Engineer: What surface of the target does this nanobody cover?

Analyst: A largely helical face of a DsrE family protein, mixing charged side chains with hydrophobic patches. Every structure, gain, loss and tie here is computed rather than measured.

Engineer: The target is: MRTIFHVSDSSKWELAIKNAIHMLNYGRDTKTDIVIEFMVNGPAVNPLNLHDETGEPVRAALQDLVKRGVNVAVSQNTLNHLGLGVKDIPSYAVVVLATALELTRRQGEGYAYIRP

The starting nanobody is: QVQLQESGGGLVQPGGSLRLSCAASGFTFSDSSFSWVRQAPGEGREWVSYIDNDAELIYYARSVKGRFTIARDNVKNTLYLLMDSLKSDDTAVYYCARNRKGFLLMDALEHWGQGTQVTVSS

A model of the two together, with the target as the first chain:
């Protein structure tokens, strides 16, 4: 199973993280291969700013998911808008050129699209 | 009226332990997520830990991970923070707060308690 979560709203992080955990647990319990990516853009990028103390809970949760093999992609366009560079976000995050391109590419690779 | 009341703070030596409690009233405790936040003298507030409504999601700040344990008792409507291996850097006023539904953000915390002082000194 391959899933891409499109997270663009800061209020959706708890739900997105919970859904990802449920899918990973299902994969563990049924021995099913689970591949998960978070595609992050818009205001949802703000908690990934290492200088934003309010986002520390989100970053802690994502670190745990990354240890379980979850991928985190961040929109270059959103980083530019926020005045952030690669050094200002967690090292596990991969910068992608544009959200629509990443979403389209992954869906062409058989990823299901979920927007929380 | 929604209320959170912290207790269990005190003076403890380095390496010691404390259990903080947060008594809740005026809302459905079992439907809520909670955070512990601390503030040392002259510093901003620092997020410590988070627990969701059914204790499925539990997260800790790097500075306390492995030493602190968050827990909840949905029968007693009480949130706990078990603190082990305390260090001088843990000296702060500790607050419990309810997370706004759907948020993991520190600026989305509401109904803060009055706080309980923890002092770690030799």
């Amino acid at each position: 199973m391959r899933t891409i979560f499109h997270v663009s709203d800061s209020s959706k992080w708890e739900l997105a993280i919970k859904n990802a955990i449920h899918m990973l647990n299902y994969g563990r319990d049924t021995k099913t291969d689970i591949v998960i990516e978070f595609m992050v853009n818009g205001p949802a990028v703000n908690p990934l700013n290492l200088h934003d103390e309010t986002g520390e809970p989100v970053r802690a949760a994502l670190q745990d998911l990354v240890k379980r093999g979850v991928n985190v992609a961040v929109s270059q366009n959103t980083l530019n808008h926020l005045g952030l560079g690669v050094k200002d976000i967690p090292s596990y995050a991969v910068v992608v050129l544009a959200t629509a391109l990443e979403l389209t590419r992954r869906q062409g690779e058989g990823y299901a699209y979920i927007r929380p | 009226q929604v209320q959170l009341q912290e207790s269990g703070g005190g003076l403890v030596q380095p390496g010691g332990s404390l259990r903080l409690s947060c008594a809740a009233s005026g809302f459905t405790f079992s439907d809520s997520s909670f955070s512990w936040v601390r503030q040392a003298p002259g510093e901003g507030r620092e997020w410590v830990s988070y627990i969701d409504n059914d204790a499925e999601l539990i997260y800790y700040a790097r500075s306390v991970k492995g030493r602190f344990t968050i827990a909840r008792d949905n029968v007693k409507n009480t949130l706990y923070l078990l603190m082990d291996s305390l260090k001088s850097d843990d000296t702060a006023v500790y607050y419990c707060a309810r997370n706004r539904k759907g948020f993991l953000l520190m600026d989305a915390l509401e109904h803060w308690g009055q706080g309980t002082q923890v002092t770690v000194s030799s």

Numbering is sequential along each chain, not an antibody scheme, and mutations are always in the binder. In CDR3, Leu104 touches target Glu14 and Val58. Is Leu104Met predicted to bind more strongly?

Analyst: Yes, far more strongly, and it becomes the incumbent, the design that later mutations build on. Methionine keeps both contacts and adds target Ile17 and Pro57, probably because its flexible chain reaches farther.

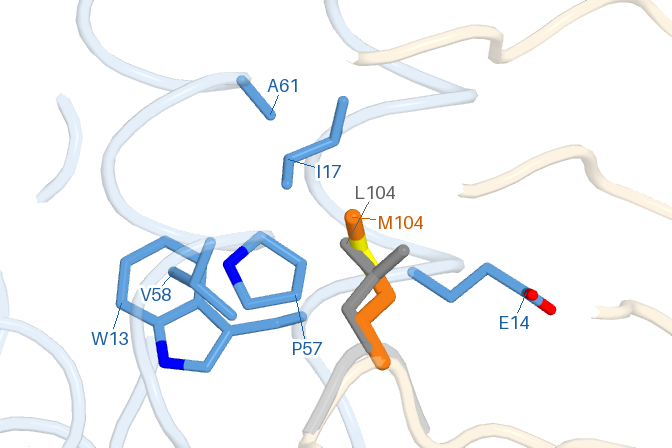
Leu104Met near target Glu14, Ile17 and Pro57, with the old side chain gray, the new orange and target residues blue. Dashes in these pictures mark polar contacts in a single prediction; the discussion ignores those that don't recur across predictions.

Engineer: Ser33 hydrogen-bonds to target Glu14, Leu57 lies against Ile17 and Lys18, and Asp107 meets Thr54. Do Ser33Asn, Leu57Asp and Asp107Gln improve binding?

Analyst: No, predicted binding is far worse, with no reliable placement of the binder. Putting charge beside target Ile17 may contribute.

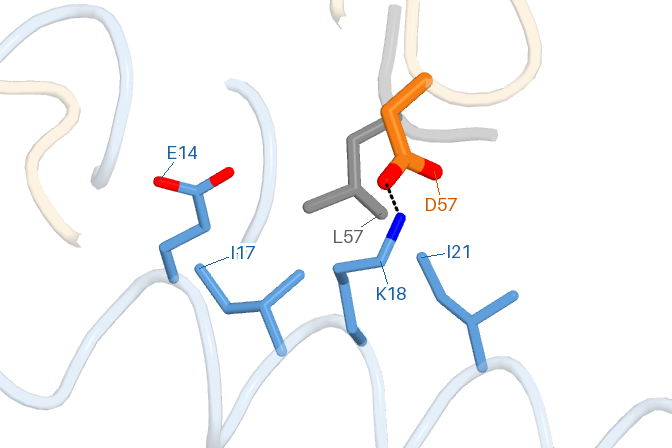
Leu57Asp near target Ile17 and Lys18.

Engineer: Met106 touches target Thr54, and their backbones hydrogen-bond. Is Met106Gln with Leu57Asp a downgrade from the incumbent?

Analyst: Yes, a large predicted downgrade, again without a trustworthy structure. The shared Leu57Asp is a suspect, though neither trial isolates it.

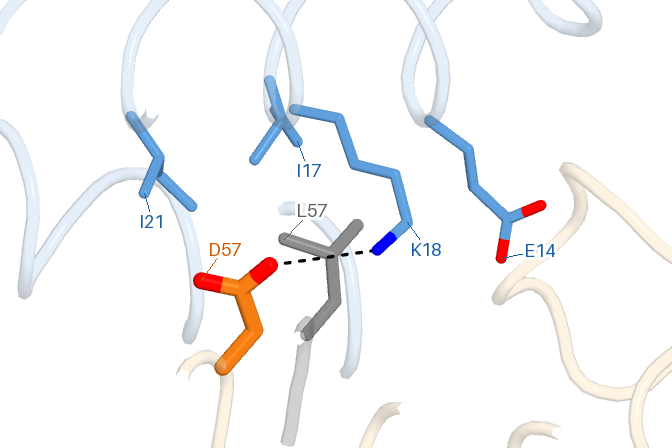
Leu57Asp among target Glu14, Ile17, Lys18 and Ile21.

Engineer: Ser33 bonds to target Glu14, and Asp54 forms a salt bridge with target Lys18. Which way does binding move with Ser33Arg and Asp54Tyr?

Analyst: The prediction stays flat. Arginine pairs with Glu14 but approaches the positive Lys18, which tyrosine only grazes. One salt bridge may offset the loss of another. Neither mutation is kept.

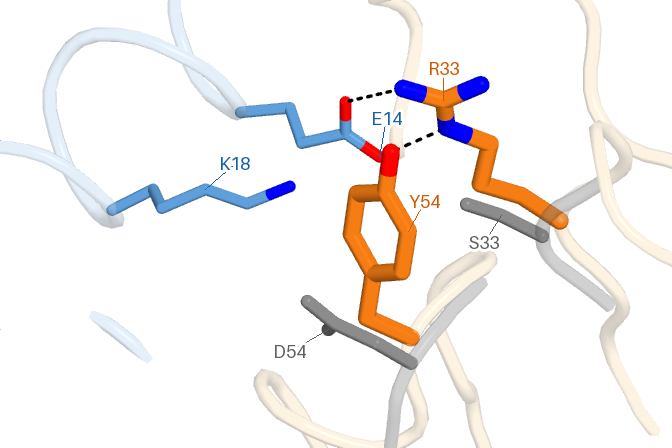
Ser33Arg and Asp54Tyr beside target Glu14 and Lys18.

Engineer: Asn53 hydrogen-bonds to target Lys18, binder Glu56 touches Lys18 and His22, and Lys101 has no steady partner. Do Asn53Asp, Glu56Asp and Lys101Tyr leave affinity intact?

Analyst: No, predicted affinity drops. Asp53 gains a salt bridge to Lys18, while Asp56 still hydrogen-bonds to His22 but loses its packing. That shortening could be the cost.

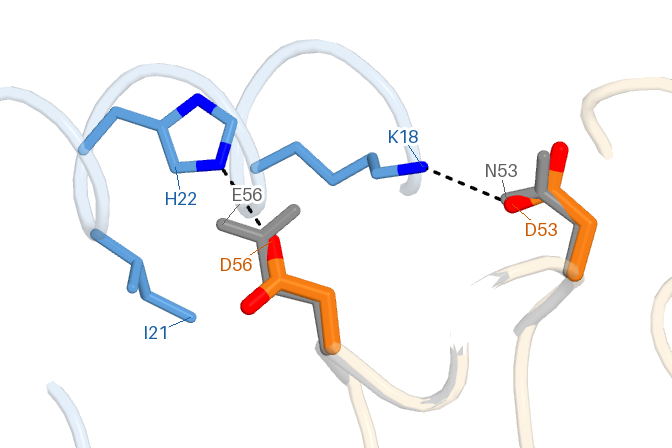
Glu56Asp and Asn53Asp near target Lys18 and His22.

Engineer: Tyr50 hydrogen-bonds to target Glu14, and Tyr59 covers target Ala60, Ala61 and Asp64. Is binding predicted to strengthen with Tyr50Arg and Tyr59Arg?

Analyst: No, it appears far weaker, and the binding geometry is uncertain. Flexible, charged arginines may substitute poorly for these CDR2 rings.

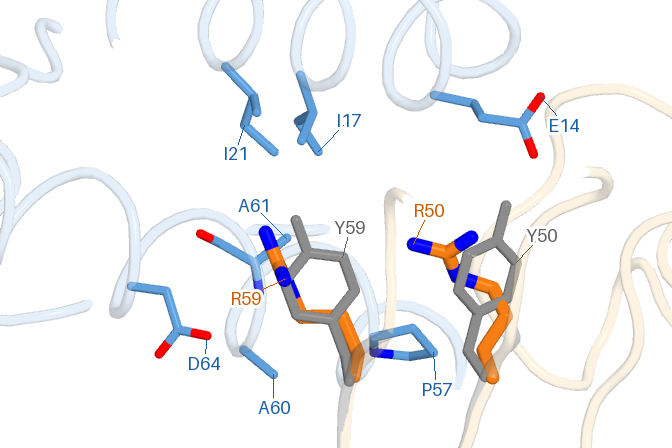
Tyr50Arg and Tyr59Arg, laid onto the earlier design's pose, near target Glu14, Ala61 and Asp64.

Engineer: Does Leu57Arg alone, at the contact with target Ile17 and Lys18, make binding better?

Analyst: No, modelled binding is far worse, and no dependable complex emerges. Both charges now accompany large losses, suggesting that this spot prefers nonpolar packing.

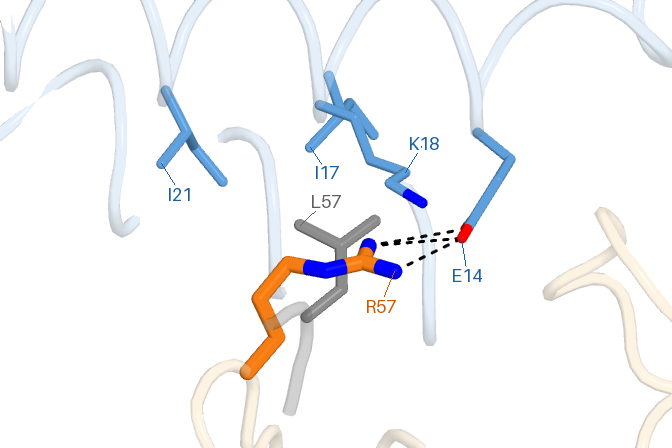
Leu57Arg beside target Ile17 and Lys18.

Engineer: Ser33 and Tyr50 both hydrogen-bond to target Glu14. Should Ser33Met with Tyr50Arg count as a downgrade?

Analyst: Yes, a large predicted one, with no convincing arrangement to inspect. Both variants containing Arg50 fare badly, so a nearby glutamate apparently does not guarantee that arginine fits.

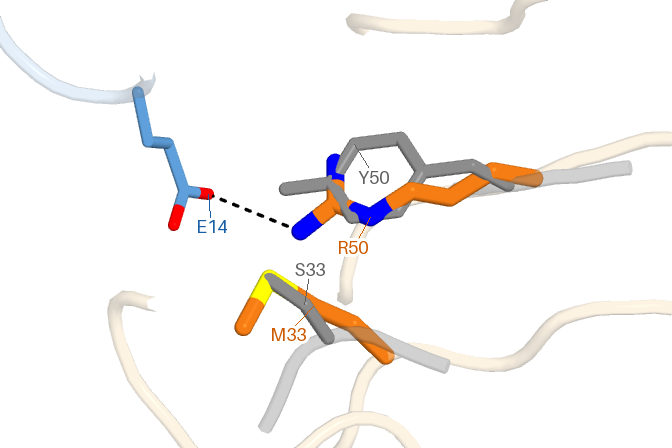
Ser33Met and Tyr50Arg around target Glu14.

Engineer: Asp52 forms a salt bridge with target Lys18, Phe103 touches Ser11, and Asp107 meets Thr54. Where does binding go with Asp52Tyr, Phe103Asp and Asp107Leu?

Analyst: Sharply downward in the prediction. All keep their neighbors, but Tyr52 trades the salt bridge for a hydrogen bond and meets Glu14. Binder Asn53 loses Lys18 and Leu57 loses Ile17, so the ring may disturb CDR2.

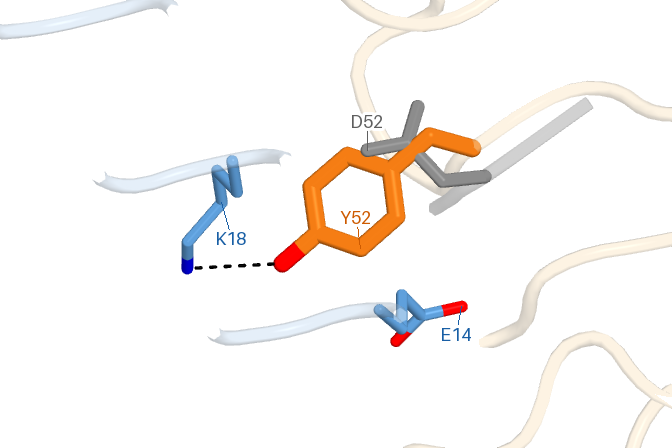
Asp52Tyr near target Glu14 and Lys18.

Engineer: Tyr59 rests on target Ala60, Ala61 and Asp64, and Leu105 on Pro47. Do Tyr59Phe and Leu105Asn leave affinity unchanged?

Analyst: No, predicted affinity increases, and both join the incumbent. Phe59 exchanges Ala60 for Ile17, while Asn105 only brushes target Thr54 and Val58. Binder Gly102 gains a backbone hydrogen bond with Glu14, and Met104 reaches Trp13, suggesting a closer overall fit.

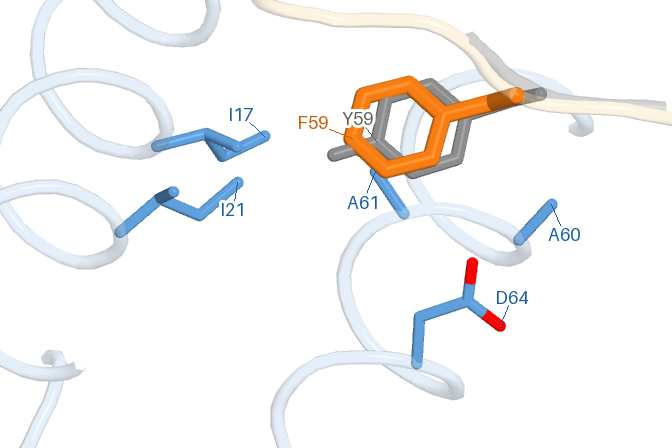
Tyr59Phe among target Ile17, Ala61 and Asp64.

Engineer: Tyr50 bonds to target Glu14, Leu57 touches Ile17 and Lys18, and Asn105 has those faint contacts. Are Tyr50Asn, Leu57Asn and Asn105Met predicted to strengthen binding?

Analyst: No, it appears weaker. Met105 reaches target Pro47, but Asn50 loses Glu14, Asn57 loses Ile17, and binder Glu56 leaves Lys18. The small polar replacements probably cover this helix less well.

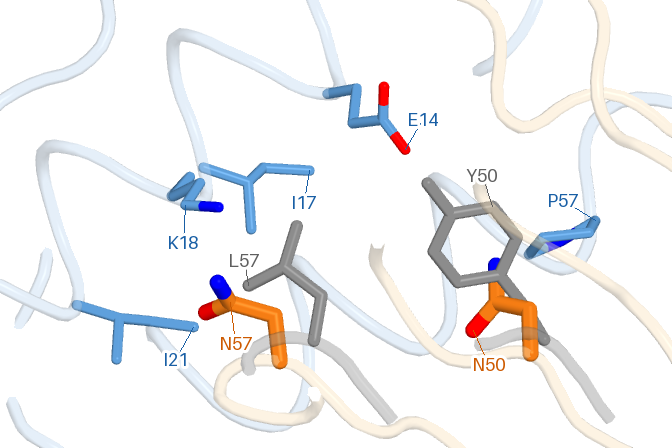
Leu57Asn and Tyr50Asn near target Glu14, Ile17 and Lys18.

Engineer: Phe34 has no steady target contact. Does Phe34Met, with Tyr50Phe and Asn105Thr at two of those same sites, improve binding?

Analyst: Yes, computed binding goes up, and all three carry forward. Phe50 lies against target Glu14 without the hydrogen bond, and Thr105 settles on Pro47 and Thr54. The ring may matter more than its hydroxyl, though credit cannot be divided.

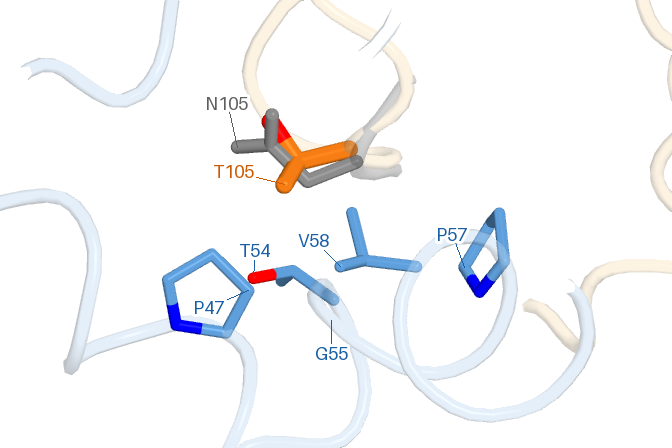
Asn105Thr beside target Pro47 and Thr54.

Engineer: Phe59 now touches target Ile17 and Ala61, and Thr105 touches Pro47 and Thr54. Is Phe59Tyr with Thr105Gly a downgrade?

Analyst: No, it is predicted to be a lateral move, so the incumbent stays. Tyr59 trades Ile17 for Ala60, and Gly105 makes only glancing contacts. The contacts do not explain why thinner packing costs so little.

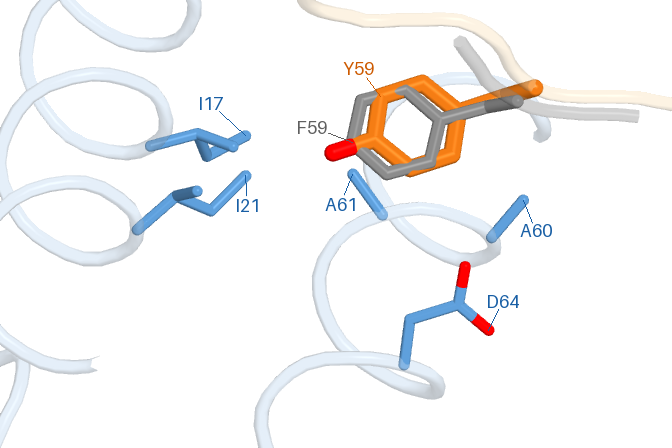
Phe59Tyr near target Ile17, Ala60 and Ala61.

Engineer: Asp52 pairs with target Lys18 but sits near the negative Glu14. Which way does binding move with Asp52Phe, plus Thr105Tyr at the Pro47 and Thr54 contact?

Analyst: Steeply downward, by prediction. Phe52 touches Glu14 and Lys18 without a salt bridge. Tyr105 reaches target Ser10, Trp13, Pro47 and Val58, while binder Met104 loses Trp13. Lost charge pairing or crowding could be responsible.

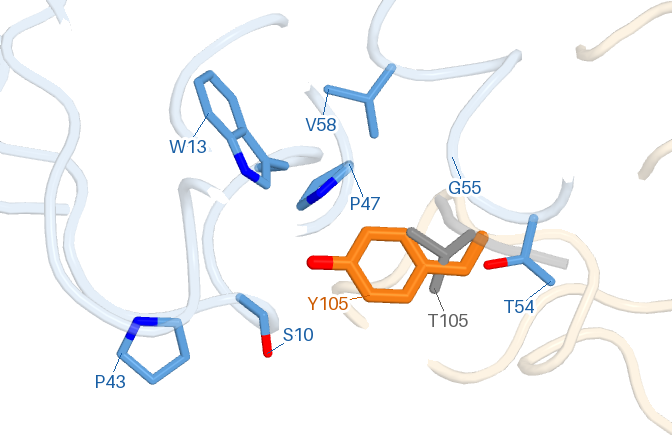
Thr105Tyr among target Ser10, Trp13, Pro47 and Val58.

Engineer: Does Asp52Gln alone, at that salt bridge to target Lys18, leave affinity intact?

Analyst: No, expected affinity drops. Glutamine hydrogen-bonds to Glu14 and touches Lys18, and Met104 again loses Trp13. The salt bridge seems worth more than relief from the neighboring negative charge.

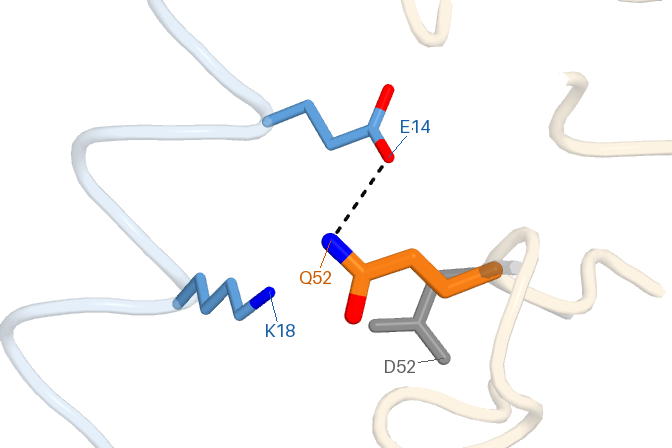
Asp52Gln beside target Glu14 and Lys18.

Engineer: Gly102 shares a backbone hydrogen bond with target Glu14, and Phe103 covers Ser10 and Ser11. Are Gly102Leu and Phe103Leu predicted to strengthen binding?

Analyst: No, it appears far weaker. The backbone bond disappears, and Leu103 keeps only Ser11. Glycine may permit a close approach that leucine blocks, although the missing ring could also matter.

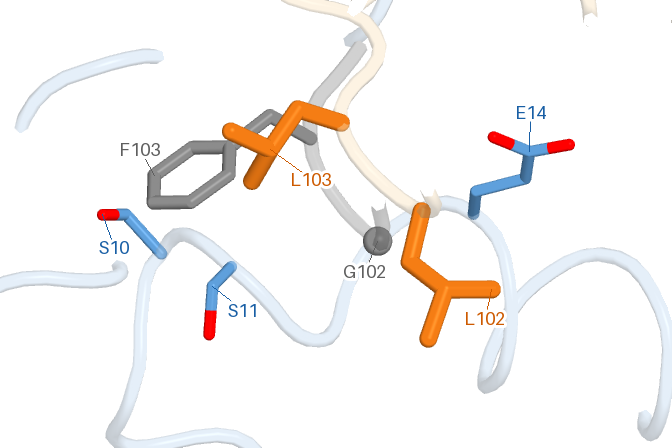
Gly102Leu and Phe103Leu near target Ser10, Ser11 and Glu14.

Engineer: Thr105 rests on target Pro47 and Thr54. Does Thr105Ser bind better?

Analyst: No, predicted binding stays about the same, and threonine remains. Serine only skims that patch, so threonine's methyl group seems to contribute little.

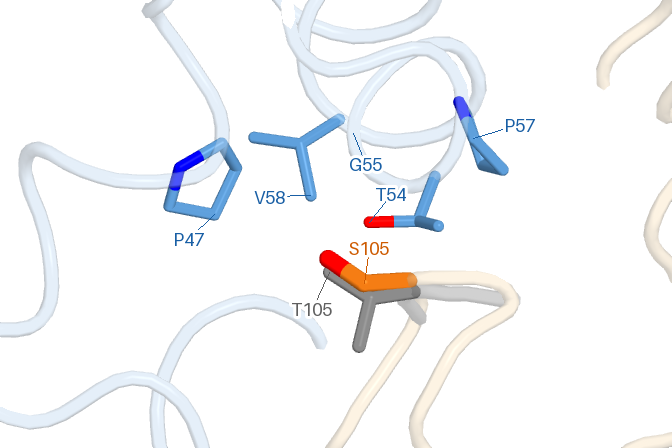
Thr105Ser near target Pro47, Thr54 and Val58.

Engineer: Asp54 pairs with target Lys18, and Phe103 covers Ser10 and Ser11. Is combining Asp54Lys, Phe103Tyr and Thr105Ser a downgrade?

Analyst: No, essentially a predicted tie, leaving the incumbent in place. Tyr103 keeps both contacts, Ser105 touches lightly, and Lys54 has no stable partner. The salt bridge from position 54 looks dispensable.

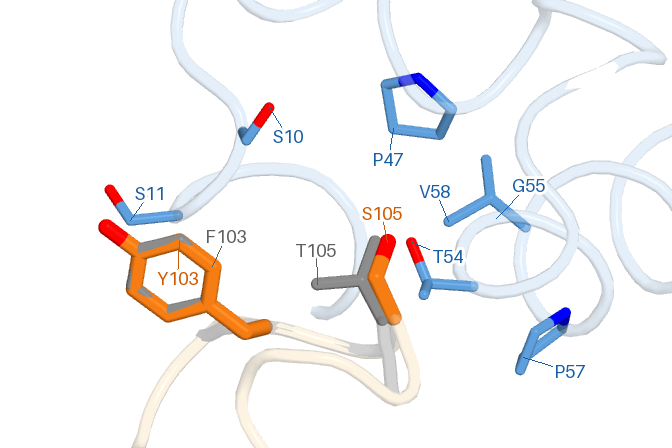
Thr105Ser and Phe103Tyr near target Ser10, Ser11, Pro47 and Thr54.

Engineer: Which design is best overall?

Analyst: The one carrying Phe34Met, Tyr50Phe, Tyr59Phe, Leu104Met and Leu105Thr. It has a confidently modelled interface and is predicted to bind far better than the start. Its sequence is: QVQLQESGGGLVQPGGSLRLSCAASGFTFSDSSMSWVRQAPGEGREWVSFIDNDAELIFYARSVKGRFTIARDNVKNTLYLLMDSLKSDDTAVYYCARNRKGFMTMDALEHWGQGTQVTVSS

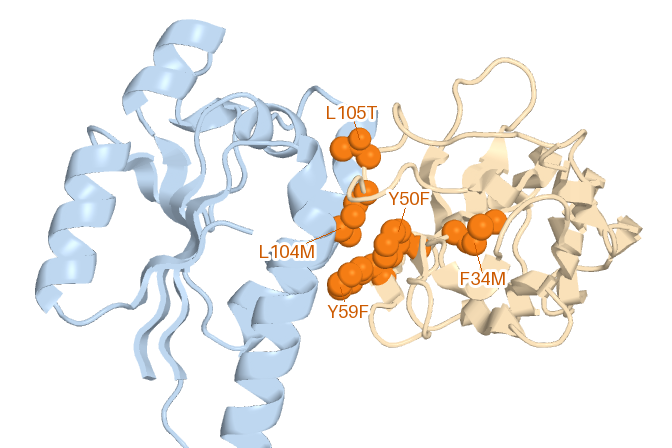
The final complex, with the target pale blue, the binder pale orange and side chains that differ from the start as orange spheres.

Engineer: What does this target want from a binder?

Analyst: The predictions favor nonpolar packing around a specific charge pair. Single mutations support methionine at binder position 104, against target Trp13, Glu14, Ile17 and Pro57; leucine at 57, against target Lys18 and Ile21; and aspartate at 52, paired with target Lys18.

Combined mutations suggest, less firmly, keeping aromatic rings at binder positions 50, 59 and 103 and glycine at 102. Position 54 appears tolerant, and small side chains suffice at 105. The predictions argue against charge at 57, losing the acid at 52 and, tentatively, arginine at 50 or bulk at 102.